Mutating a minibinder against an actinomycete cupin domain protein

A loop methionine, with a tyrosine and a histidine on nearby strands, marked the binding site on the target, a cupin domain-containing protein from Actinomycetes. None of the binders described here was made or assayed, so every structure and binding effect is a prediction.

Target sequence: MQITRSSVATVKGPADWFTGDVYIDAVAAAPDPSRVSANLVHFMPGARTHWHRHPLSQTVFVTEGVGLCQRRGGPVEVIRPGDRVLFEAYEEHWHGAAPDRLMVHLAINEGDEHHAVVHWGEPVTDDEYRAEPAG

Starting minibinder, 70 residues: VRNYARDYLRYLVPIERLLGPGEVADFVQIGKDVPAEDGDDDSVAEMTERQFRRALRRMRKLLAEKLRER

The two are predicted to dock like this:
Amino acid sequence: MQITRSSVATVKGPADWFTGDVYIDAVAAAPDPSRVSANLVHFMPGARTHWHRHPLSQTVFVTEGVGLCQRRGGPVEVIRPGDRVLFEAYEEHWHGAAPDRLMVHLAINEGDEHHAVVHWGEPVTDDEYRAEPAG
Amino acid sequence: VRNYARDYLRYLVPIERLLGPGEVADFVQIGKDVPAEDGDDDSVAEMTERQFRRALRRMRKLLAEKLRER
């Protein structure tokens, strides 16, 4: 049993992977042989990930605010507290806060046998980000 | 050691609920400005107790101003 107290430091998400202000709290980093990681991610209004994909999967569970997400080739979708999104292996996607709302979510990621978790792509453009959401 | 950055970020939620959409950005900026004034970067992520108390004072002042405008 390992207890990590709430004093664990928050990290700012780097501009190489995020547009806008994003703050990340580590929640879980399972020791070998497990490869599960989890983070609580705080998106400020207008902030979002770049396009990215995972060799396995990512689950996003929204806890606060209003978010947006999109898979490559699909519409922008609105996500709200209690919603959860499973991004499938190699499915290119992004997620973030709505333009005028903050958003907080838990992200659960799985690393492959080589400890790869994510493959980052290009920034989400303002035109892509502001596309009319389906919900 | 307490995580003051996380505590500040958590205050943004009730502020957004109270003031509504589009209003929280100024409070986000307060959290960025206070660390930079003390010589750190302009990130909430590296916030000391002193910076946190200063950010809270500015937050309370701005919240009072926004409520008077309503």
């Amino acid at each position: 049993m390992q207890i990590t107290r709430s004093s664990v430091a928050t990290v700012k998400g780097p501009a190489d992977w995020f547009t806008g202000d994003v703050y990340i709290d580590a929640v879980a980093a399972a020791p070998d042989p497990s490869r599960v990681s989890a983070n609580l991610v705080h998106f400020m209004p207008g902030a979002r990930t770049h396009w990215h994909r995972h060799p396995l999967s990512q689950t996003v569970f929204v806890t606060e605010g209003v978010g947006l997400c999109q898979r490559r080739g699909g519409p922008v979708e609105v996500i709200r507290p209690g919603d959860r999104v499973l991004f499938e292996a190699y499915e290119e996607h992004w997620h973030g806060a709505a333009p005028d709302r903050l958003m907080v979510h838990l992200a659960i990621n799985e690393g492959d046998e080589h400890h790869a978790v994510v493959h980052w792509g290009e920034p989400v453009t303002d035109d892509e980000y502001r596309a009319e959401p389906a919900g | 050691v307490r995580n003051y950055a996380r505590d500040y970020l958590r205050y943004l939620v009730p502020i957004e609920r109270l003031l509504g959409p589009g209003e929280v950005a100024d409070f986000v900026q307060i959290g960025k400005d206070v660390p930079a004034e003390d010589g750190d970067d302009d990130s909430v992520a590296e916030m000391t107790e002193r910076q946190f108390r200063r950010a809270l004072r500015r937050m309370r002042k701005l919240l009072a101003e926004k409520l008077r405008e309503r």

That methionine, target M44, met binder L9 and L12 from helix 1 and V28 from helix 2. Around this nonpolar patch, target D21, E64 and R101 formed salt bridges with the binder. Each variant was built on the template, meaning the best design up to that point, and all mutations were in the binder.

1. E16V replaced a helix 1 glutamate that lay against target R101 and L102, forming a salt bridge with the former and a hydrogen bond to the backbone of the latter. The binder bearing E16V was predicted to stick far worse than the template. It could not be placed reliably on the target, probably because valine can supply neither polar interaction.

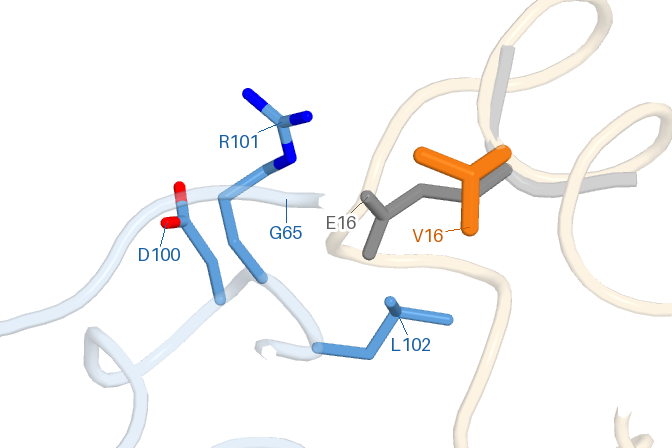
E16V laid onto the template's pose, with the old side chain gray, the new one orange and target G65, D100, R101 and L102 blue. Here and below, any dashes link polar atoms that lie close in one sampled model; the text follows the consensus of the predictions, so the two can differ.

2. E16P/V24S changed the same glutamate along with V24 in helix 2, which rested on target P45 and L102. This variant was expected to bind far less avidly than the template. No dependable binding geometry emerged. Proline removes the carboxylate and can distort a helix, while serine gives up nonpolar surface, so either could have been responsible.

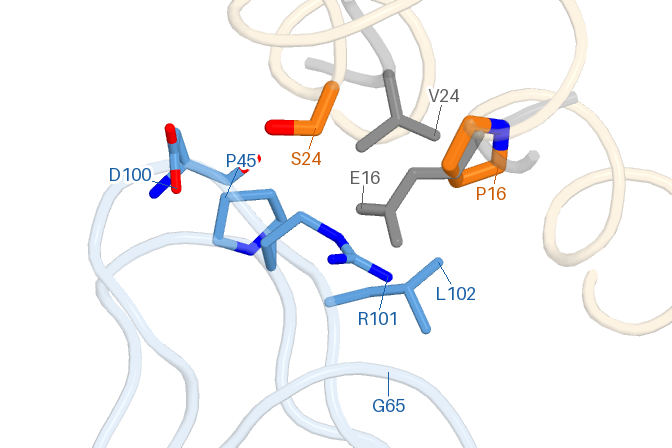
E16P/V24S laid onto the template's pose, near target P45, R101 and L102.

3. N3H/E16Q paired an amide at position 16 with a mutation of loop residue N3, which touched target S7 and A9 and hydrogen-bonded to T10 and the V8 backbone. With the binder carrying both, its computed affinity fell steeply. Its placement became uncertain. Glutamine keeps glutamate's length without its charge, which may have mattered beside target R101, but histidine could equally have disrupted the asparagine's bonds.

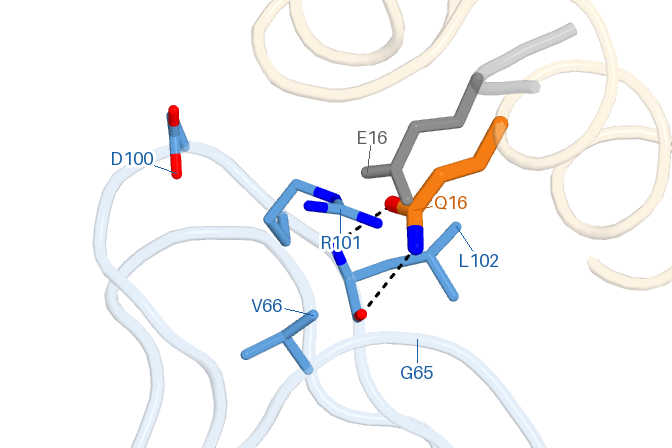
E16Q with target G65, V66, D100, R101 and L102.

4. R2Y/L12Y put tyrosines at loop residue R2, which had no lasting target contact, and at L12, which leaned on target M44. The pair greatly weakened predicted affinity. The model gave no trustworthy complex. A bulky ring might have crowded the methionine, although the loss of R2 offered another explanation.

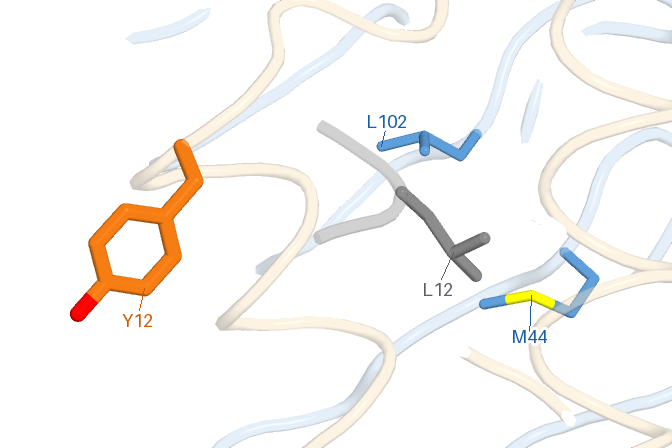
L12Y laid onto the template's pose, beside target M44 and L102.

5. R2Q altered only that loop arginine, which lacked a steady partner on the target. The resulting binder was predicted to stick far worse than the template. It found no well-defined position, a result the contacts did not explain. This also meant that L12Y could not safely be blamed for the previous outcome.

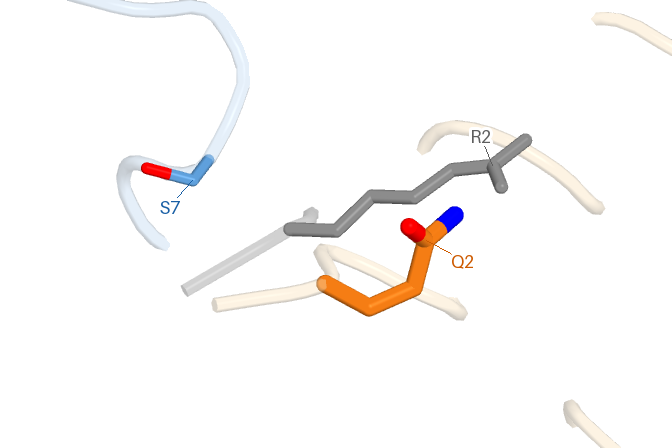
R2Q near target S7.

6. V1L/R6Q changed the first residue, which grazed target S7, and helix 1 residue R6, which touched and hydrogen-bonded to target S6. The variant was expected to bind about as well as the template. L1 still only brushed target S7, while Q6 shifted its contact and hydrogen bond to target D25, and binder A5 met target T10. One polar contact apparently substituted for another, and the starting design remained the template.

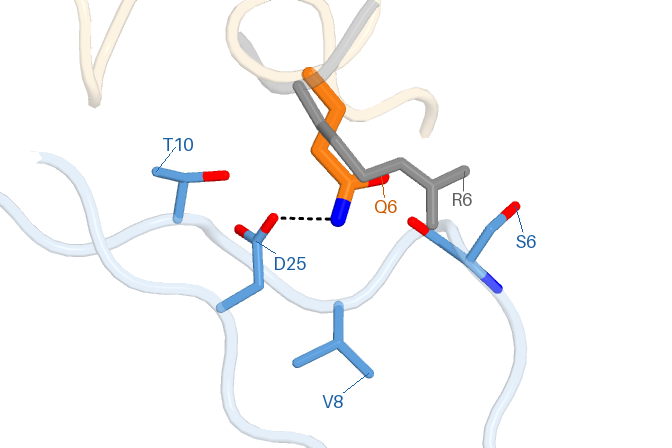
R6Q among target S6, V8, T10 and D25.

7. P35A/A45S replaced a helix 2 proline that had no regular target contact and a loop alanine that sat against target V11, K12 and Y23. When the binder carried both, its modelled affinity rose, and this variant became the template. A35 made no steady contact either, and S45 kept only target V11. The contacts did not account for the gain, but exchanging proline for helix-friendly alanine may have steadied helix 2.

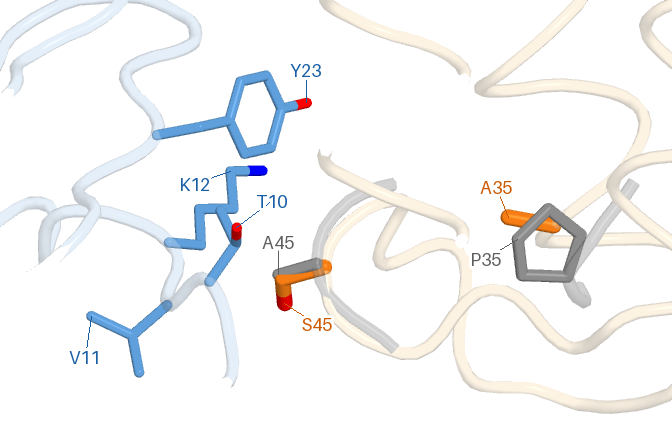
P35A/A45S with target T10, V11, K12 and Y23.

8. R6H/V13S changed two helix 1 residues: R6, bonded to the backbone of target S6, and V13, which adjoined target E64. Together they left predicted affinity essentially as it was and were not kept. H6 only skimmed target S6, T10 and D25, S13 still met target E64, and binder A5 gained contact with target T10. Both positions seemed tolerant, unless opposing effects cancelled.

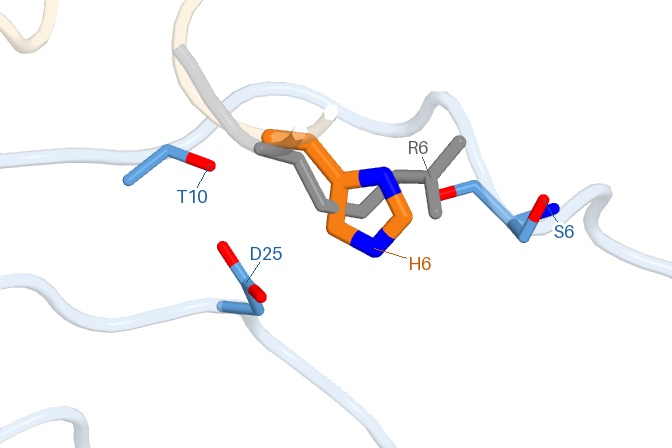
R6H beside target S6, T10 and D25.

9. V28I added a carbon to the helix 2 valine that rested on target M44. The binder bearing V28I was predicted to stick worse than the template. I28 reached target P45 as well as M44, but binder K32 lost its packing against target D21. The larger side chain may have nudged helix 2 outward, so that a local gain cost a contact one turn along.

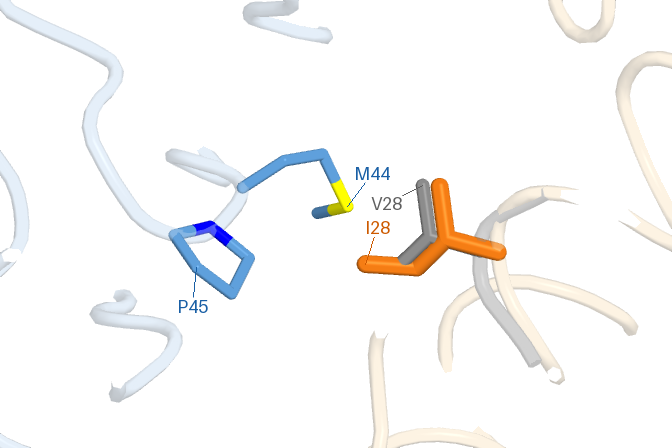
V28I with target M44 and P45.

10. L9F/P21L mutated the helix 1 leucine nestled among target Y23, H42 and M44, plus a loop proline lying against target R101. This variant was expected to bind far less avidly than the template. No reliable arrangement of the complex was found. Phenylalanine may have been too large for the leucine's niche, or the loop may have needed proline's rigidity.

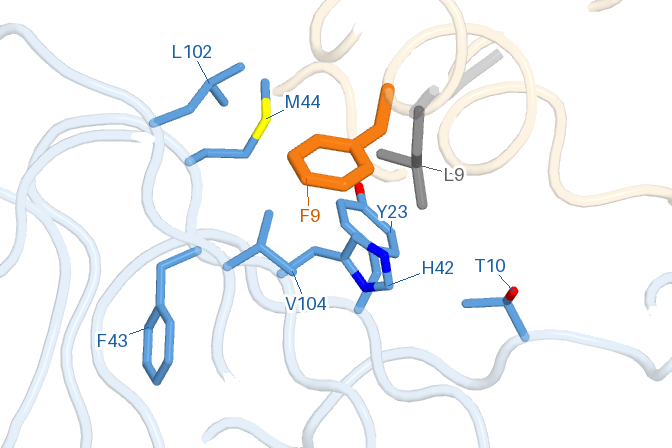
L9F amid target Y23, H42, M44, L102 and V104.

11. S45A restored the original alanine in place of the loop serine, which touched only target V11. Once the binder carried it, computed affinity rose, making this the new template. A45 contacted target V11 and Y23, and binder D42 gained a salt bridge to target K12, although binder V1 lost a backbone hydrogen bond to target S7. A methyl group probably suited these largely nonpolar neighbours better than a hydroxyl. The template now differed from the start by P35A alone, which showed that mutation to be favorable in the predictions.

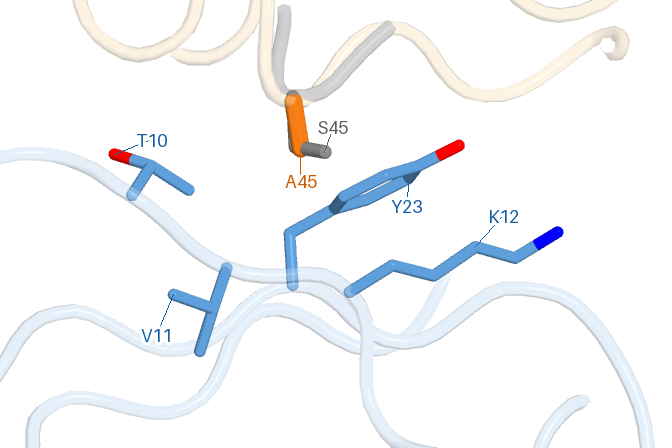
S45A near target T10, V11, K12 and Y23.

12. R17Y/S43P replaced the helix 1 arginine that formed a salt bridge with target E64 and a loop serine in light contact with target K12 and Y23. The pair sharply weakened predicted affinity. The binder could no longer be positioned with any certainty. Tyrosine cannot replace the positive charge, and proline restricts the loop's backbone, so both were plausible causes.

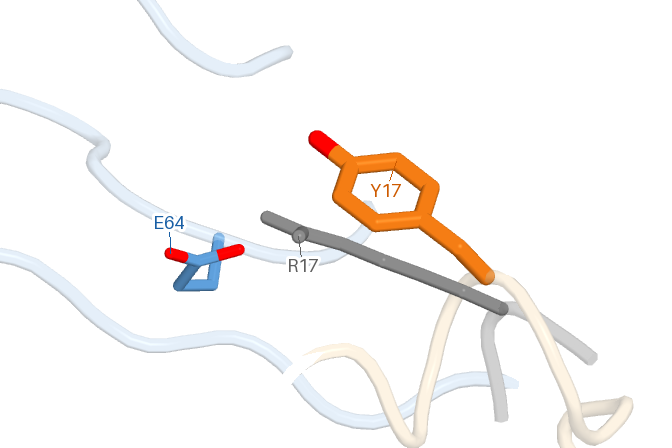
R17Y laid onto the template's pose, beside target E64.

13. P21L/D42W changed two loop residues: P21, now just brushing target D100 and R101, and D42, which paired with target K12 but lay near the like-charged target D21. The binder bearing both was predicted to stick far worse than the template. Its binding mode was unresolved. Any relief of repulsion was apparently outweighed, perhaps by the lost salt bridge. P21L had now appeared in two heavy losses, though never alone.

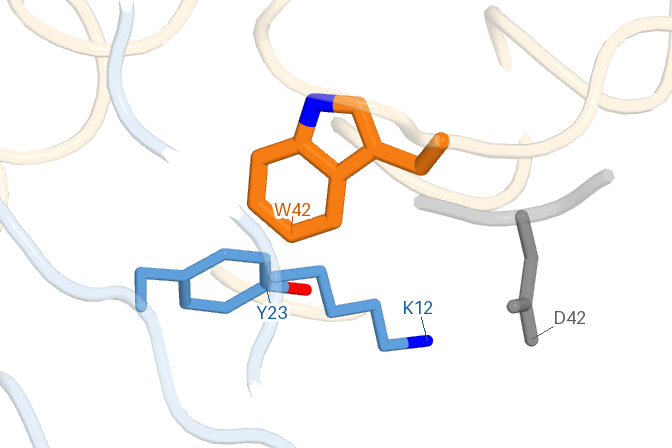
D42W with target K12 and Y23.

14. R6K kept the positive charge of the helix 1 arginine that touched target S6 and bonded to its backbone. The R6K variant was expected to bind about as well as the template, which stayed unchanged. K6 hydrogen-bonded to the backbones of target S6 and V8 and lay against D25. This polar edge of the site seemed to accept several hydrogen-bond donors without much preference.

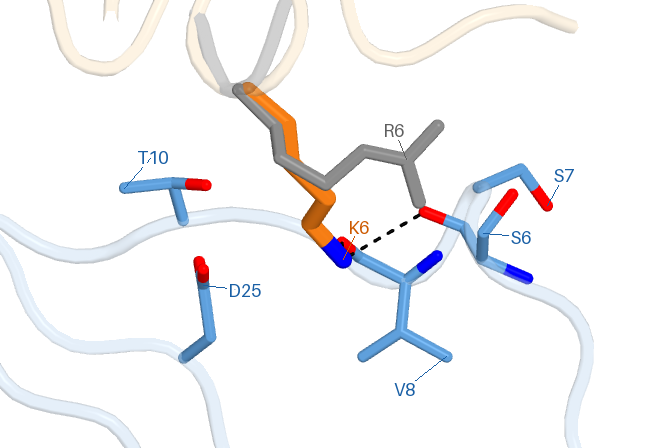
R6K among target S6, S7, V8, T10 and D25.

15. N3K/S43W replaced the loop asparagine that touched target S7 and bonded to V8 and T10, along with the loop serine that grazed target K12 and Y23. With both in the binder, modelled affinity fell a long way. K3 held no steady contact. W43 settled on target Y23, and binder P21 and V44 gained contact with target D100 and T10, respectively. However, binder L9 came away from target H42 and M44, and binder K32 lost its packing against target D21. The new loop contacts presumably could not repay the lost hydrogen bonds and central packing.

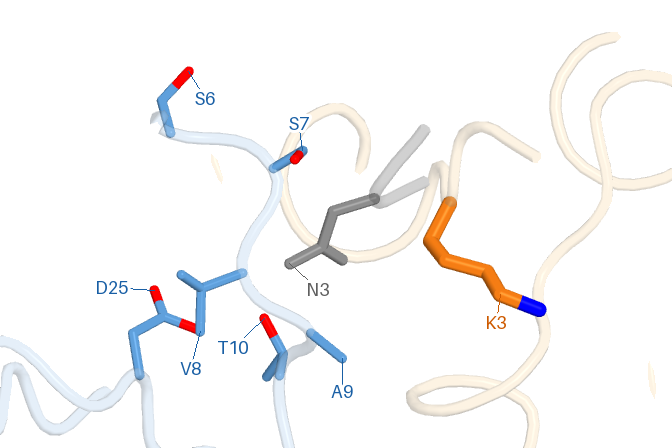
N3K beside target S7, V8, A9 and T10.

16. R6N/V28R shortened the helix 1 residue bonded to target S6 and put a long, charged side chain in place of the helix 2 valine on target M44. The combination severely weakened predicted affinity. No convincing complex was obtained. V28R was the likelier cause, since position 6 had tolerated other polar residues whereas even isoleucine had been unfavorable at 28.

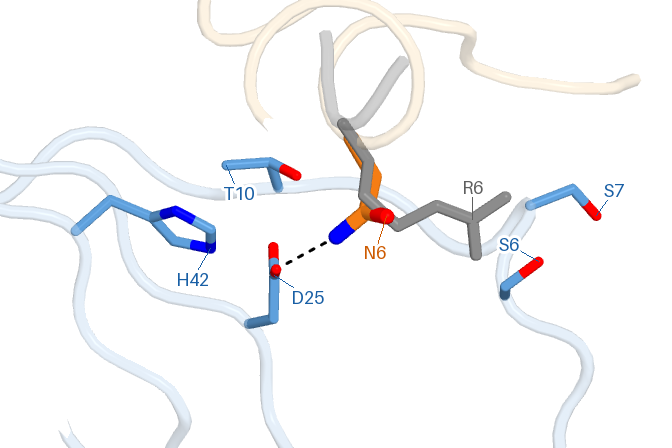
R6N with target S6, T10, D25 and H42.

17. R6L/L12W altered helix 1 where it met target S6 and M44, respectively. The binder bearing this pair was predicted to stick far worse than the template. L6 still touched target S6, though without a hydrogen bond, and W12 still met target M44, but binder K32 no longer nestled against target D21. Tryptophan's bulk may have shifted the binder, but its effect could not be separated from the loss of polarity at position 6.

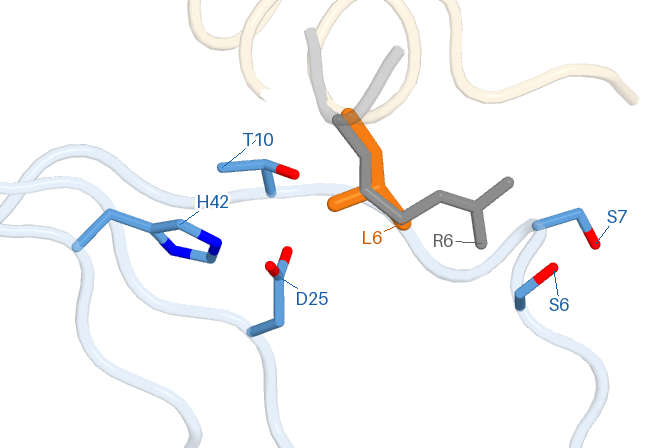
R6L near target S6, T10, D25 and H42.

18. P14A/E16D replaced a helix 1 proline with no persistent target contact and shortened the glutamate that engaged target R101 and L102. This variant was expected to bind more avidly than the template, and it took that role. A14 had no steady contact, while D16 preserved the packing, the salt bridge and the backbone hydrogen bond. Binder V13 gained contact with target L102 as binder L9 lost it with target M44. Alanine may have regularized the helix, or the shorter acid may have drawn it closer; neither mutation was tried alone.

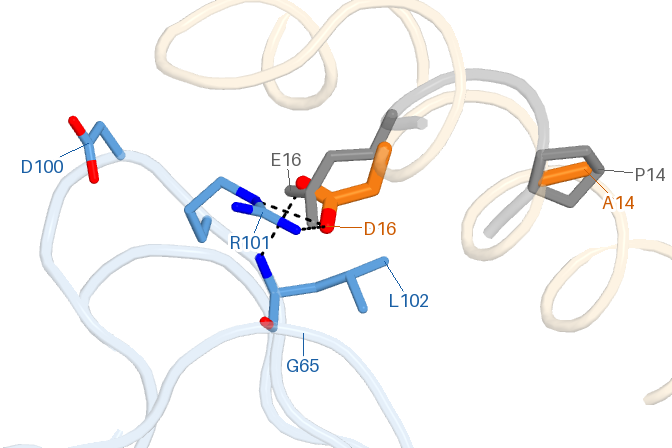
P14A/E16D with target G65, D100, R101 and L102.

The best design overall carried P14A/E16D/P35A. It was predicted to bind far better than the starting design, and its interface was modelled with confidence.

Final sequence: VRNYARDYLRYLVAIDRLLGPGEVADFVQIGKDVAAEDGDDDSVAEMTERQFRRALRRMRKLLAEKLRER

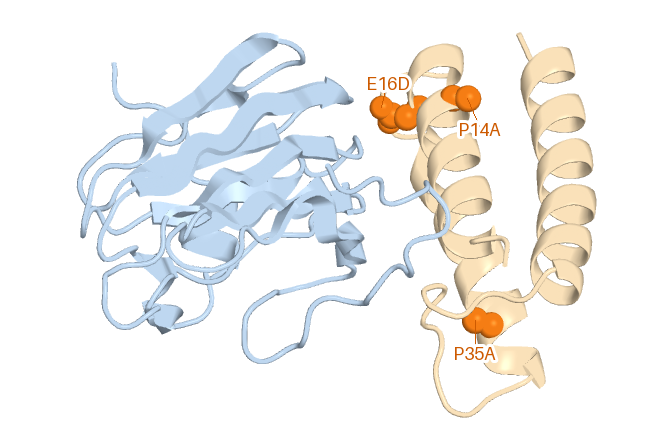
The final complex, with the target pale blue, the binder pale orange and the side chains of P14A/E16D/P35A as orange spheres.

Taken together, the predictions favored modest aliphatic side chains at the centre of the interface: binder L9 against target Y23 and H42, L12 and V28 against target M44, and V24 against target P45. Every variant that enlarged position 9, 12 or 28 fared worse, although only V28I isolated the effect. Alanine was preferred to serine at binder position 45, beside target V11 and Y23.

Around that centre, the favored designs kept an acid at binder position 16 for target R101 and the L102 backbone. They also retained binder R17, K32 and D42 opposite target E64, D21 and K12, and binder N3 for hydrogen bonds to target V8 and T10. Binder position 6 accepted several polar residues, while R2 and, less certainly, P21 were best left alone. Away from the target, alanine was favored over helical proline at binder position 35 and possibly 14. The changes the predictions most consistently discouraged were added bulk around target M44 and the removal of side chains that formed salt bridges.